Mutating a nanobody against a ribonuclease P protein

The target is the protein component of ribonuclease P, the enzyme that trims the 5′ ends of precursor tRNAs, from Candidatus Nealsonbacteria.

Target sequence: MLPKINRLKKKKDFEHVLKQGRGLKDGFLSLKFAQNGRDSTRFGFVVGRKVSSKAVIRNKIKRRLRELARVRLGEIKKGFDVVVVAGKGAGVENKEATATIFNHLIIKLLN

The site is a largely helical surface that mixes basic side chains, an acidic one and exposed hydrophobic residues. The binder is a 119-residue nanobody (VHH), numbered sequentially along its chain rather than by an antibody scheme.

Starting nanobody: QVQLVESGGGLVQAGGSLRLSCGASGTTSPINYMGWYRQASGKQRELVASISTDGSAVYADSVKGRFTISRDNAKNTVYLQMNSLKPEDTAVYYCKAIQYVGDGVYDYWGQGTQVTVSS

A model of the two together, with the target as the first chain:
Amino acid sequence: MLPKINRLKKKKDFEHVLKQGRGLKDGFLSLKFAQNGRDSTRFGFVVGRKVSSKAVIRNKIKRRLRELARVRLGEIKKGFDVVVVAGKGAGVENKEATATIFNHLIIKLLN
Amino acid sequence: QVQLVESGGGLVQAGGSLRLSCGASGTTSPINYMGWYRQASGKQRELVASISTDGSAVYADSVKGRFTISRDNAKNTVYLQMNSLKPEDTAVYYCKAIQYVGDGVYDYWGQGTQVTVSS
Repeated sequence: MLPKINRLKKKKDFEHVLKQGRGLKDGFLSLKFAQNGRDSTRFGFVVGRKVSSKAVIRNKIKRRLRELARVRLGEIKKGFDVVVVAGKGAGVENKEATATIFNHLIIKLLN
Repeated sequence: QVQLVESGGGLVQAGGSLRLSCGASGTTSPINYMGWYRQASGKQRELVASISTDGSAVYADSVKGRFTISRDNAKNTVYLQMNSLKPEDTAVYYCKAIQYVGDGVYDYWGQGTQVTVSS
């Protein structure tokens, strides 16, 4: 479970990162990130309707992405707001590819 | 329940080499990622290197060209070959494993092994 201090919650903060942040993309995942002036890095997750029309499925995928971030959190430099966007192909049947792509993006971004 | 045991730490002179090993037990399922982190006294724990089941490796900039990570998937064991060691490499080195079981994502840490590099 991603700690509360590492969760990006406010719509305003999401929009800031999506509009003003730097972007990275690999396959069906992309990251946007911006410095936040805090001592911690915060994550937000967006799973597009192209992944699934069912909210239950999108929330399941979103929860898995949160867990992938949680286990790699110590590798990420502090002080960024990061939004992870999942597109078509990020379905539950592709969970290993999703993990590989996510891990590749997060390490490139912050190491 | 996965348990990680590190070995191979010790005292070495600058310019020397050490090889760390970390074995995972308590599971029959594959370990998806294994890696090494280190923590020097008074500093935060930092990534040294990680490796996936397909052999793809990532290194911290400070160790590129000097350290090599490898793994034996059949034994669920990860190795760190550390060459050209510097006093700045002195730290407790921790093994980390990440495992996917069903829909779950789990991480595990070893207890650490001390590496001390004297000038």

At the start, the nanobody's CDR3 makes most of the contacts. Its I98, Y100 and V105 lie over a patch that includes target L68, V71 and A99, and its K96 hydrogen-bonds to the backbone of target V71. Binder D103 forms salt bridges with target K60 and K95, as binder D107 does with target R70. Outside CDR3, binder Y33 hydrogen-bonds to target N103, V58 touches target I107, and framework residues Y37 and L47 meet target E75.

Every structure and effect described here comes from computation, and none has been confirmed by experiment. Each variant carries one mutation in the binder and is compared with the current lead, the best design up to that point.

1. S56T is likely to be highly beneficial for binding, relative to the starting nanobody. This CDR2 position has no lasting contact with the target as either serine or threonine, and the differences appear elsewhere. Binder Y33 gains a hydrogen bond to target R72, and binder S50 replaces Y37 as the hydrogen-bond partner of target E75. The backbone hydrogen bonds from binder G102 to target K95 and from binder V105 to target R70 disappear. Threonine's extra methyl group may influence how CDR2 sits, although the contacts do not show how. This variant becomes the current lead.

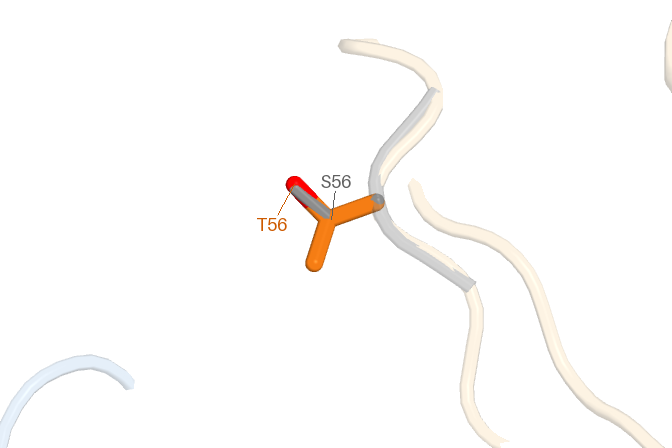
S56T with the old binder laid onto the new pose, the old side chain in gray and the new in orange; target residues, blue in these close-ups, are too distant to appear. Dashes in these pictures mark polar contacts in a single prediction; the description keeps to bonds found in a majority of the models.

2. The binder with V58D should bind less avidly than the current lead. In the lead, this CDR2 valine rests against target L110 and N111. The aspartate instead forms a salt bridge with target R72 and touches H104 and I107, with the nanobody in a different pose. A new salt bridge need not be a gain when it comes at the expense of nonpolar packing and the existing arrangement. V58 stays.

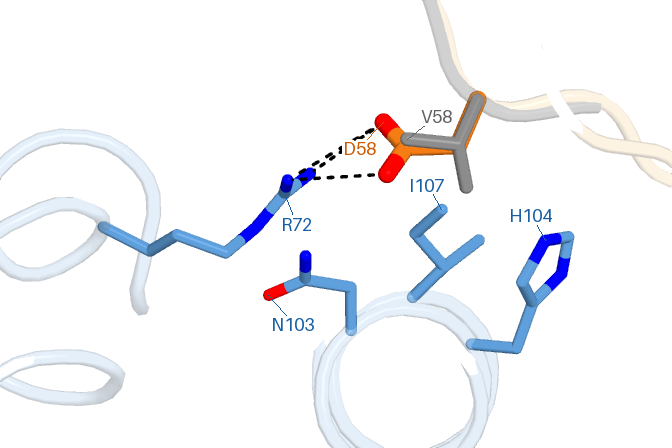
V58D with target R72, N103, H104 and I107, the old binder laid onto the new pose.

3. For S50G, predicted affinity is sharply down. The CDR2 serine both hydrogen-bonds to and packs against target E75, whereas glycine keeps no regular contact. The pose shifts: binder Y37 moves from target G74 to hydrogen-bond with E75, and V58 touches target I107. Binder L47 loses E75, and Y100 loses its hydrogen bond to target N103. The serine seems to help position the whole nanobody, so that its removal is felt as far away as CDR3. The mutation is dropped.

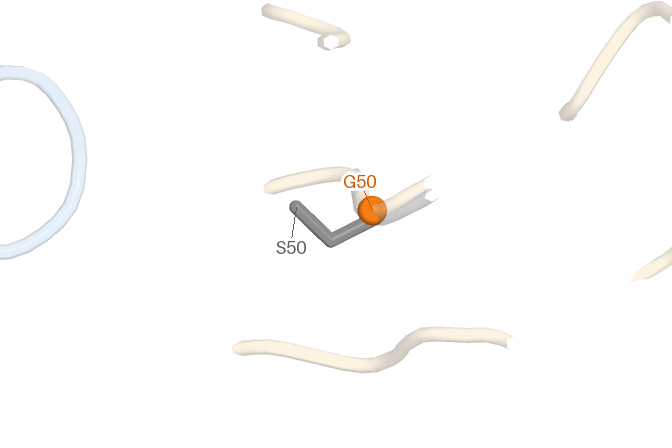
S50G with the old binder laid onto the new pose and no target residue near enough to draw.

4. Introducing D54G is predicted to increase affinity for the target. Neither the aspartate nor the glycine at this CDR2 position holds a contact with the target, so the contacts leave the gain unexplained. Glycine allows backbone angles that other residues disfavor and might ease the loop's turn, but that is conjecture. The current lead now carries S56T and D54G.

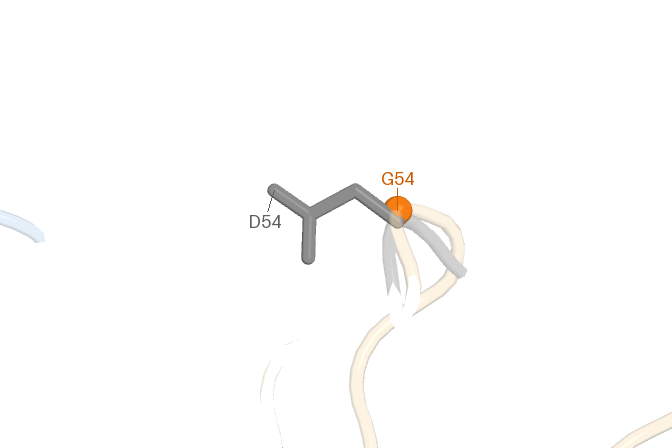
D54G, with no target residue close enough to be shown.

5. V58D, now made on the new lead, is likely to be severely detrimental to binding. The valine again lies against target L110 and N111, but this time the aspartate variant yields no reliable model of the complex. The direction of the effect is the same in both backgrounds, which suggests that a negative charge is a poor replacement for this nonpolar contact. The lead is unchanged.

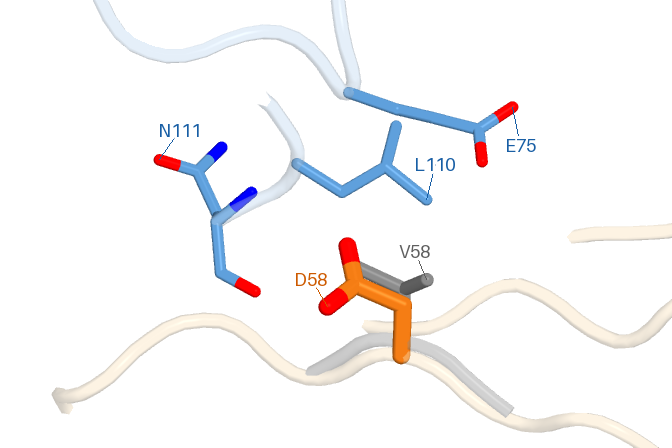
V58D laid onto the earlier design's pose, with target E75, L110 and N111.

6. The binder with S50I should bind far less avidly than the current lead. Isoleucine still touches target E75 but has no hydroxyl to offer its carboxylate. Binder V58 also loses its hold on target L110 and N111. Filling the space is apparently not enough, and a branched hydrocarbon beside a charged group may disturb the nearby packing as well. S50 is retained.

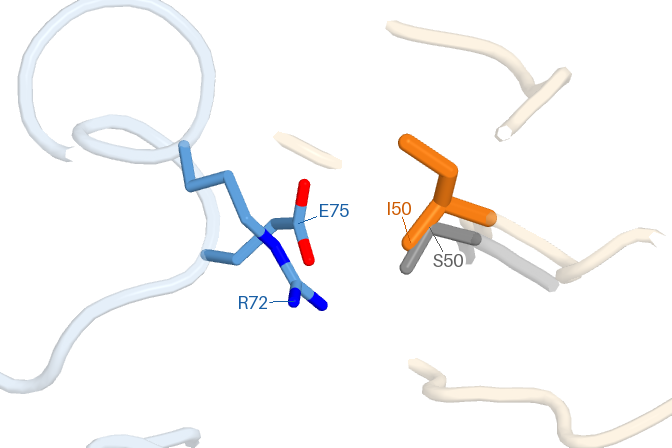
S50I beside target R72 and E75.

7. With I98V, predicted affinity is essentially flat. Both side chains at this CDR3 position lie against target V71. Valine is one carbon shorter but is still branched and nonpolar, which appears sufficient for this contact. With no clear advantage to the change, the lead keeps I98.

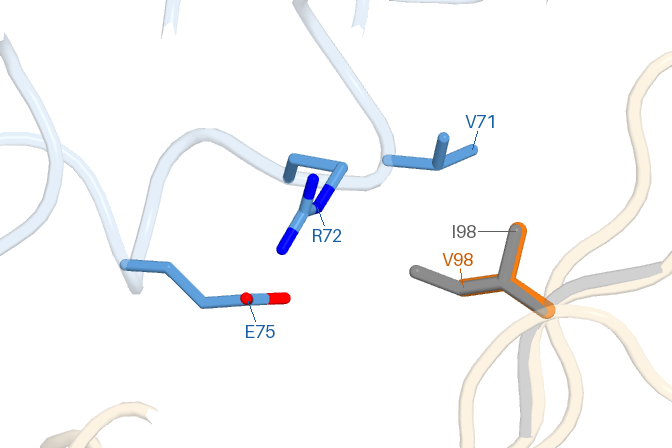
I98V with target V71, R72 and E75.

8. Introducing D107N is expected to decrease affinity greatly. The CDR3 aspartate forms a salt bridge with target R70 and lies against V71. Asparagine has nearly the same shape without the charge, and it ends up hydrogen-bonded to target N94 in a different pose. So large a response to so small a change suggests that the charge pairing with R70 anchors the loop. D107 stays.

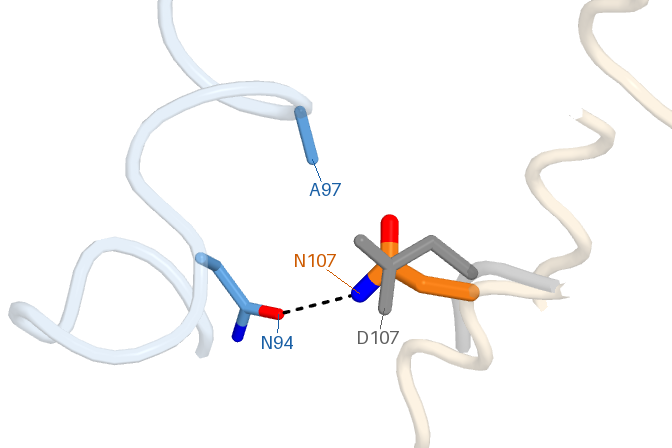
D107N with target N94 and A97, the old binder laid onto the new pose.

9. S50Y is likely to be strongly detrimental to binding, relative to the current lead. The variant cannot be placed on the target with confidence, so no new contacts can be compared with the serine's bond to target E75. Tyrosine has a hydroxyl too, but at the far end of a large ring, where it probably cannot do the same job. The mutation is set aside.

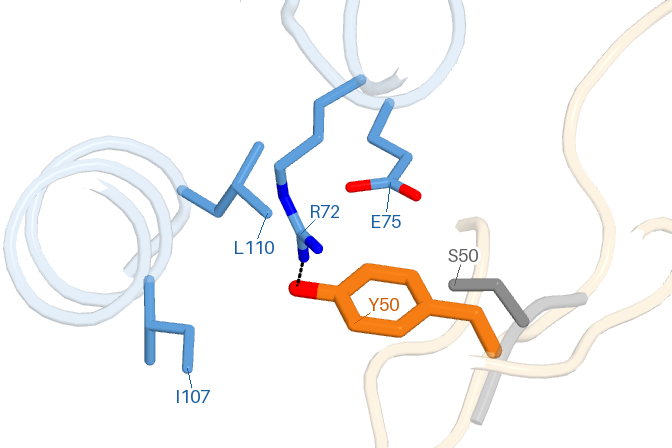
S50Y among target R72, E75, I107 and L110.

10. The binder with D107Y should bind much less avidly than the current lead. It gives up the salt bridge to target R70 and the contact with V71, and the nanobody adopts another pose. There the tyrosine hydrogen-bonds to target N94 and the backbone of A97, and packs against E96 and A97. These contacts do not make up for the loss. As with asparagine, the missing negative charge is a plausible cause, and the aspartate remains.

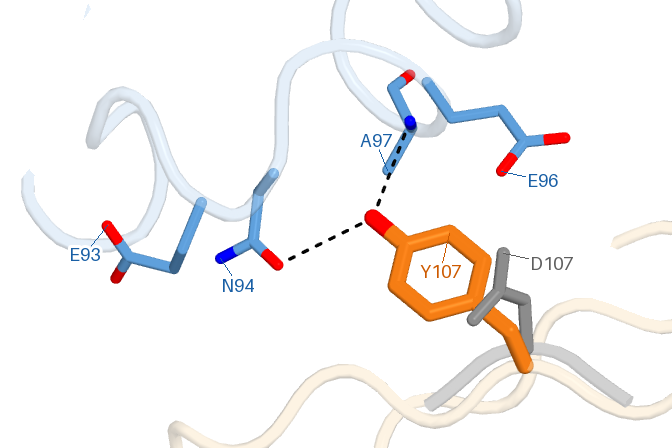
D107Y with target E93, N94, E96 and A97, the old binder laid onto the new pose.

11. For Y100M, predicted affinity is down. The CDR3 tyrosine covers target L68 and A99 and hydrogen-bonds to N103. Methionine still reaches L68 and touches N103, but loses the hydrogen bond and the contact with A99. A long nonpolar side chain thus seems to do only part of the work of a ring tipped with a hydroxyl. The lead keeps Y100.

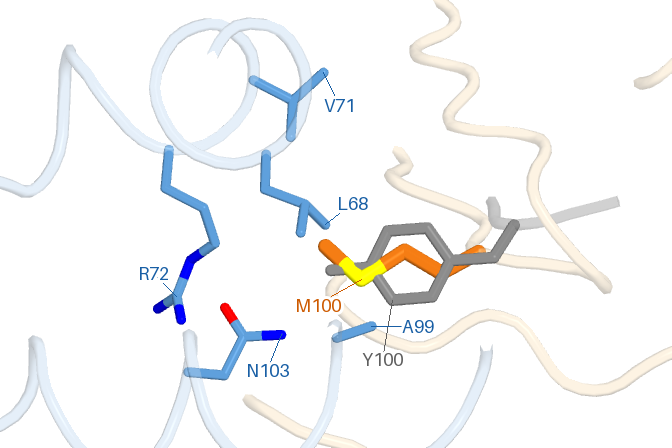
Y100M with target L68, V71, R72, A99 and N103.

12. Introducing Y100S is predicted to decrease affinity steeply, and no dependable pose emerges for this variant. Serine keeps a hydroxyl but is presumably too short to cover target L68 and A99 or to reach N103. The loss is larger than with methionine, which suggests that nonpolar bulk is an important part of the tyrosine's contribution. The mutation is not kept.

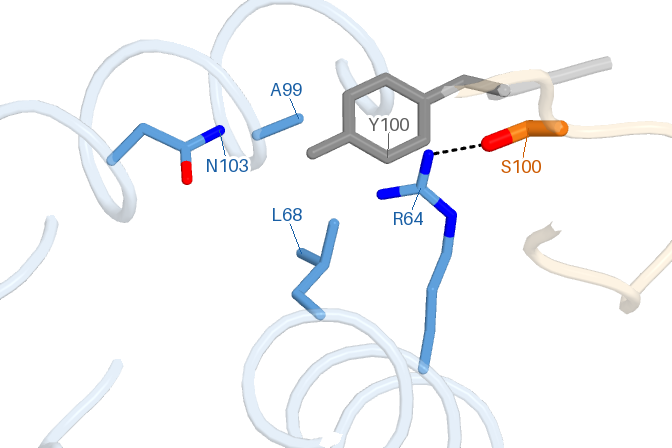
Y100S with target R64, L68, A99 and N103.

13. Y33H is likely to be about neutral for binding, relative to the current lead. The CDR1 tyrosine hydrogen-bonds to target R72 and packs against R72 and N103, while histidine keeps only the packing against R72. A ring lying along the arginine may be all this position needs, so a hydrogen bond seen in a model is not necessarily an essential one. The lead retains Y33.

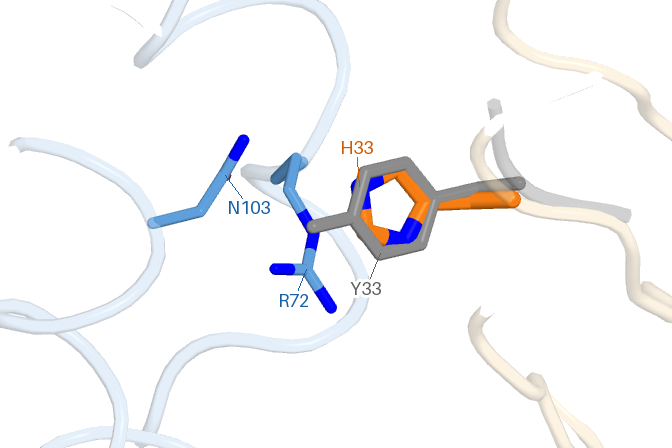
Y33H next to target R72 and N103.

14. The binder with N32L should bind far less avidly than the current lead. This CDR1 asparagine has no persistent contact with the target, yet the leucine variant gives no trustworthy pose. The contacts offer no explanation. The asparagine may support the shape of its own loop, which would make it important without touching the target. N32 stays.

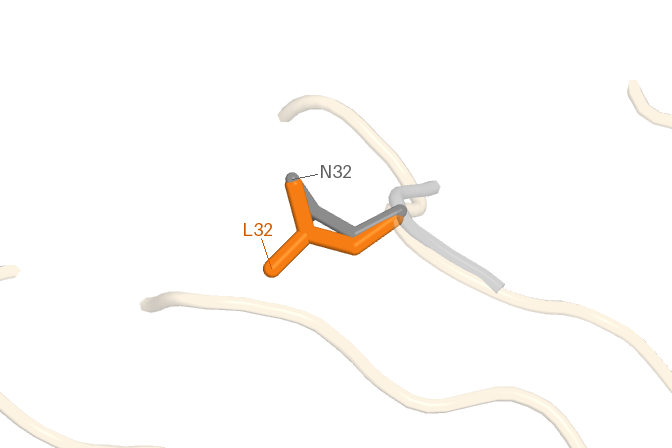
N32L laid onto the earlier design's pose, with no target residue within drawing distance.

15. With S50F, predicted affinity falls a long way. The ring packs against target R72 and I107 in place of the serine's bond to E75. Binder Y37 leaves target G74 to hydrogen-bond with E75, and V58 moves from target L110 and N111 to I107. As with glycine, Y37 taking over does not rescue the variant. Glycine, isoleucine, tyrosine and phenylalanine all fare badly here, pointing to a need for both small size and a well-placed hydroxyl. S50 is kept.

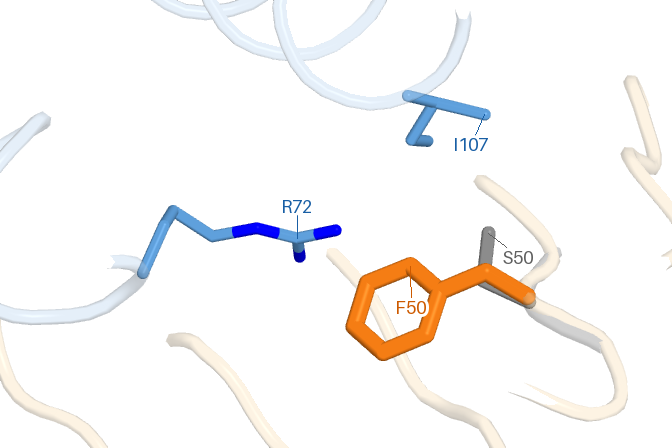
S50F with target R72 and I107, the old binder laid onto the new pose.

16. Introducing V105I is predicted to leave affinity about the same. The CDR3 valine sits against target E67, L68 and V71, and isoleucine preserves these contacts while also reaching R64. There seems to be room for the extra carbon but little reward for it. The lead keeps V105.

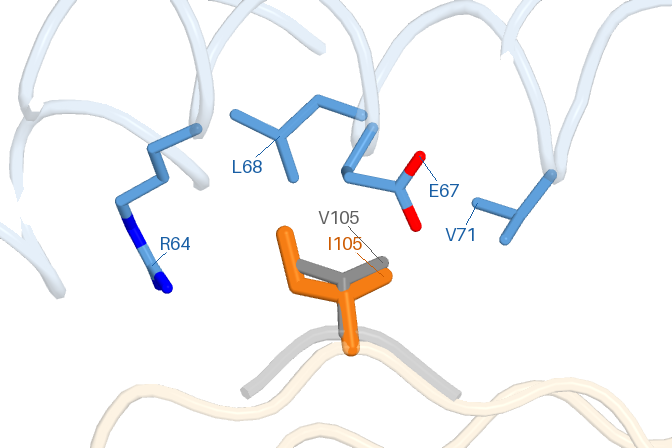
V105I with target R64, E67, L68 and V71.

17. V58M is likely to be detrimental to binding, relative to the current lead. Methionine maintains contact with target L110 and N111 and extends to E75, while binder S50 no longer packs against E75. The longer side chain may intrude on the serine's partner. Together with the aspartate variants, this suggests that position 58 suits a residue that is both compact and nonpolar. V58 stays.

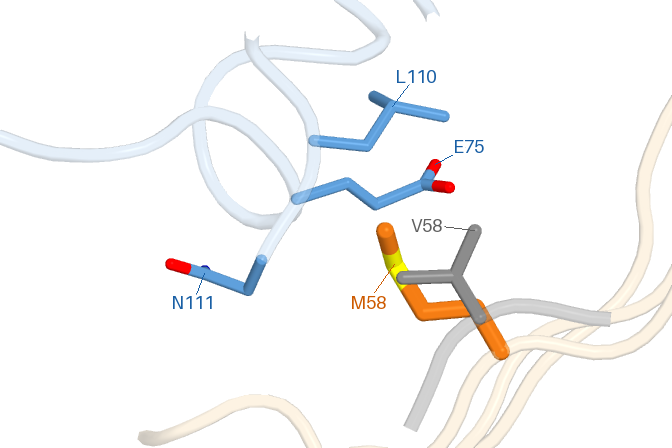
V58M with target E75, L110 and N111.

18. The binder with Y100N should bind much less avidly than the current lead. Its position on the target cannot be modelled with confidence. Asparagine can form hydrogen bonds, but like serine it probably lacks the reach and nonpolar surface that let tyrosine span target L68, A99 and N103. The tyrosine remains.

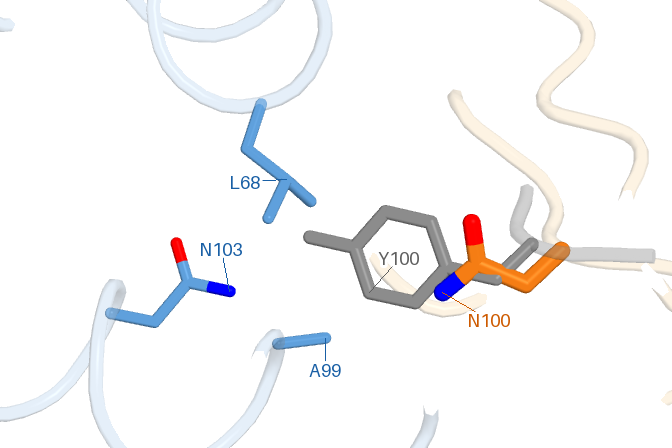
Y100N laid onto the earlier design's pose, with target L68, A99 and N103.

The best design overall is the lead from variant 4, carrying S56T and D54G. It is predicted to bind far better than the starting nanobody, and its interface is modelled with confidence.

Final nanobody: QVQLVESGGGLVQAGGSLRLSCGASGTTSPINYMGWYRQASGKQRELVASISTGGTAVYADSVKGRFTISRDNAKNTVYLQMNSLKPEDTAVYYCKAIQYVGDGVYDYWGQGTQVTVSS

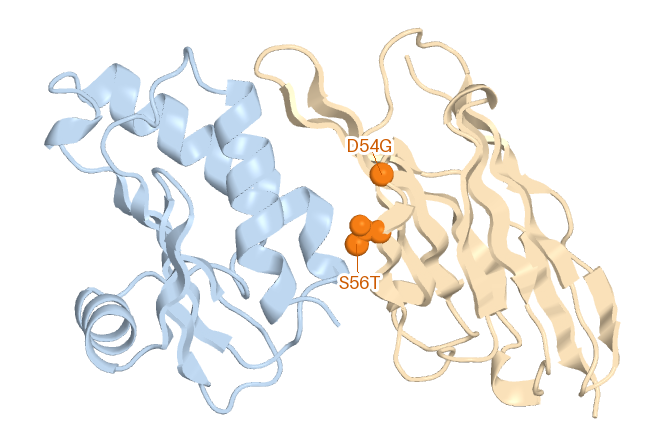
The whole final complex, with the target in pale blue, the binder in pale orange and the side chains that differ from the start as orange spheres.

Against this target, the predictions favor a binder that covers the patch around target L68 and V71 and meets the charged residues at its edges. Three binder positions stand out: a small hydroxyl side chain at 50 for target E75, a tyrosine at 100 for target L68, A99 and N103, and a negative charge at 107 for target R70. A compact nonpolar residue is preferred at 58, against target L110 and N111. Valine and isoleucine serve about equally at 98 and 105, as do tyrosine and histidine at 33. Binder L47, K96 and D103 also contact the target, but they were never varied, so their importance is untested.

The predictions also favor threonine at 56 and glycine at 54, although neither holds a direct contact. They argue against removing or enlarging the side chain at 50, placing a short polar residue or methionine at 100, neutralizing 107, using aspartate or methionine at 58, and putting leucine at 32. New contacts gained at the cost of the established ones bring no predicted benefit in these variants.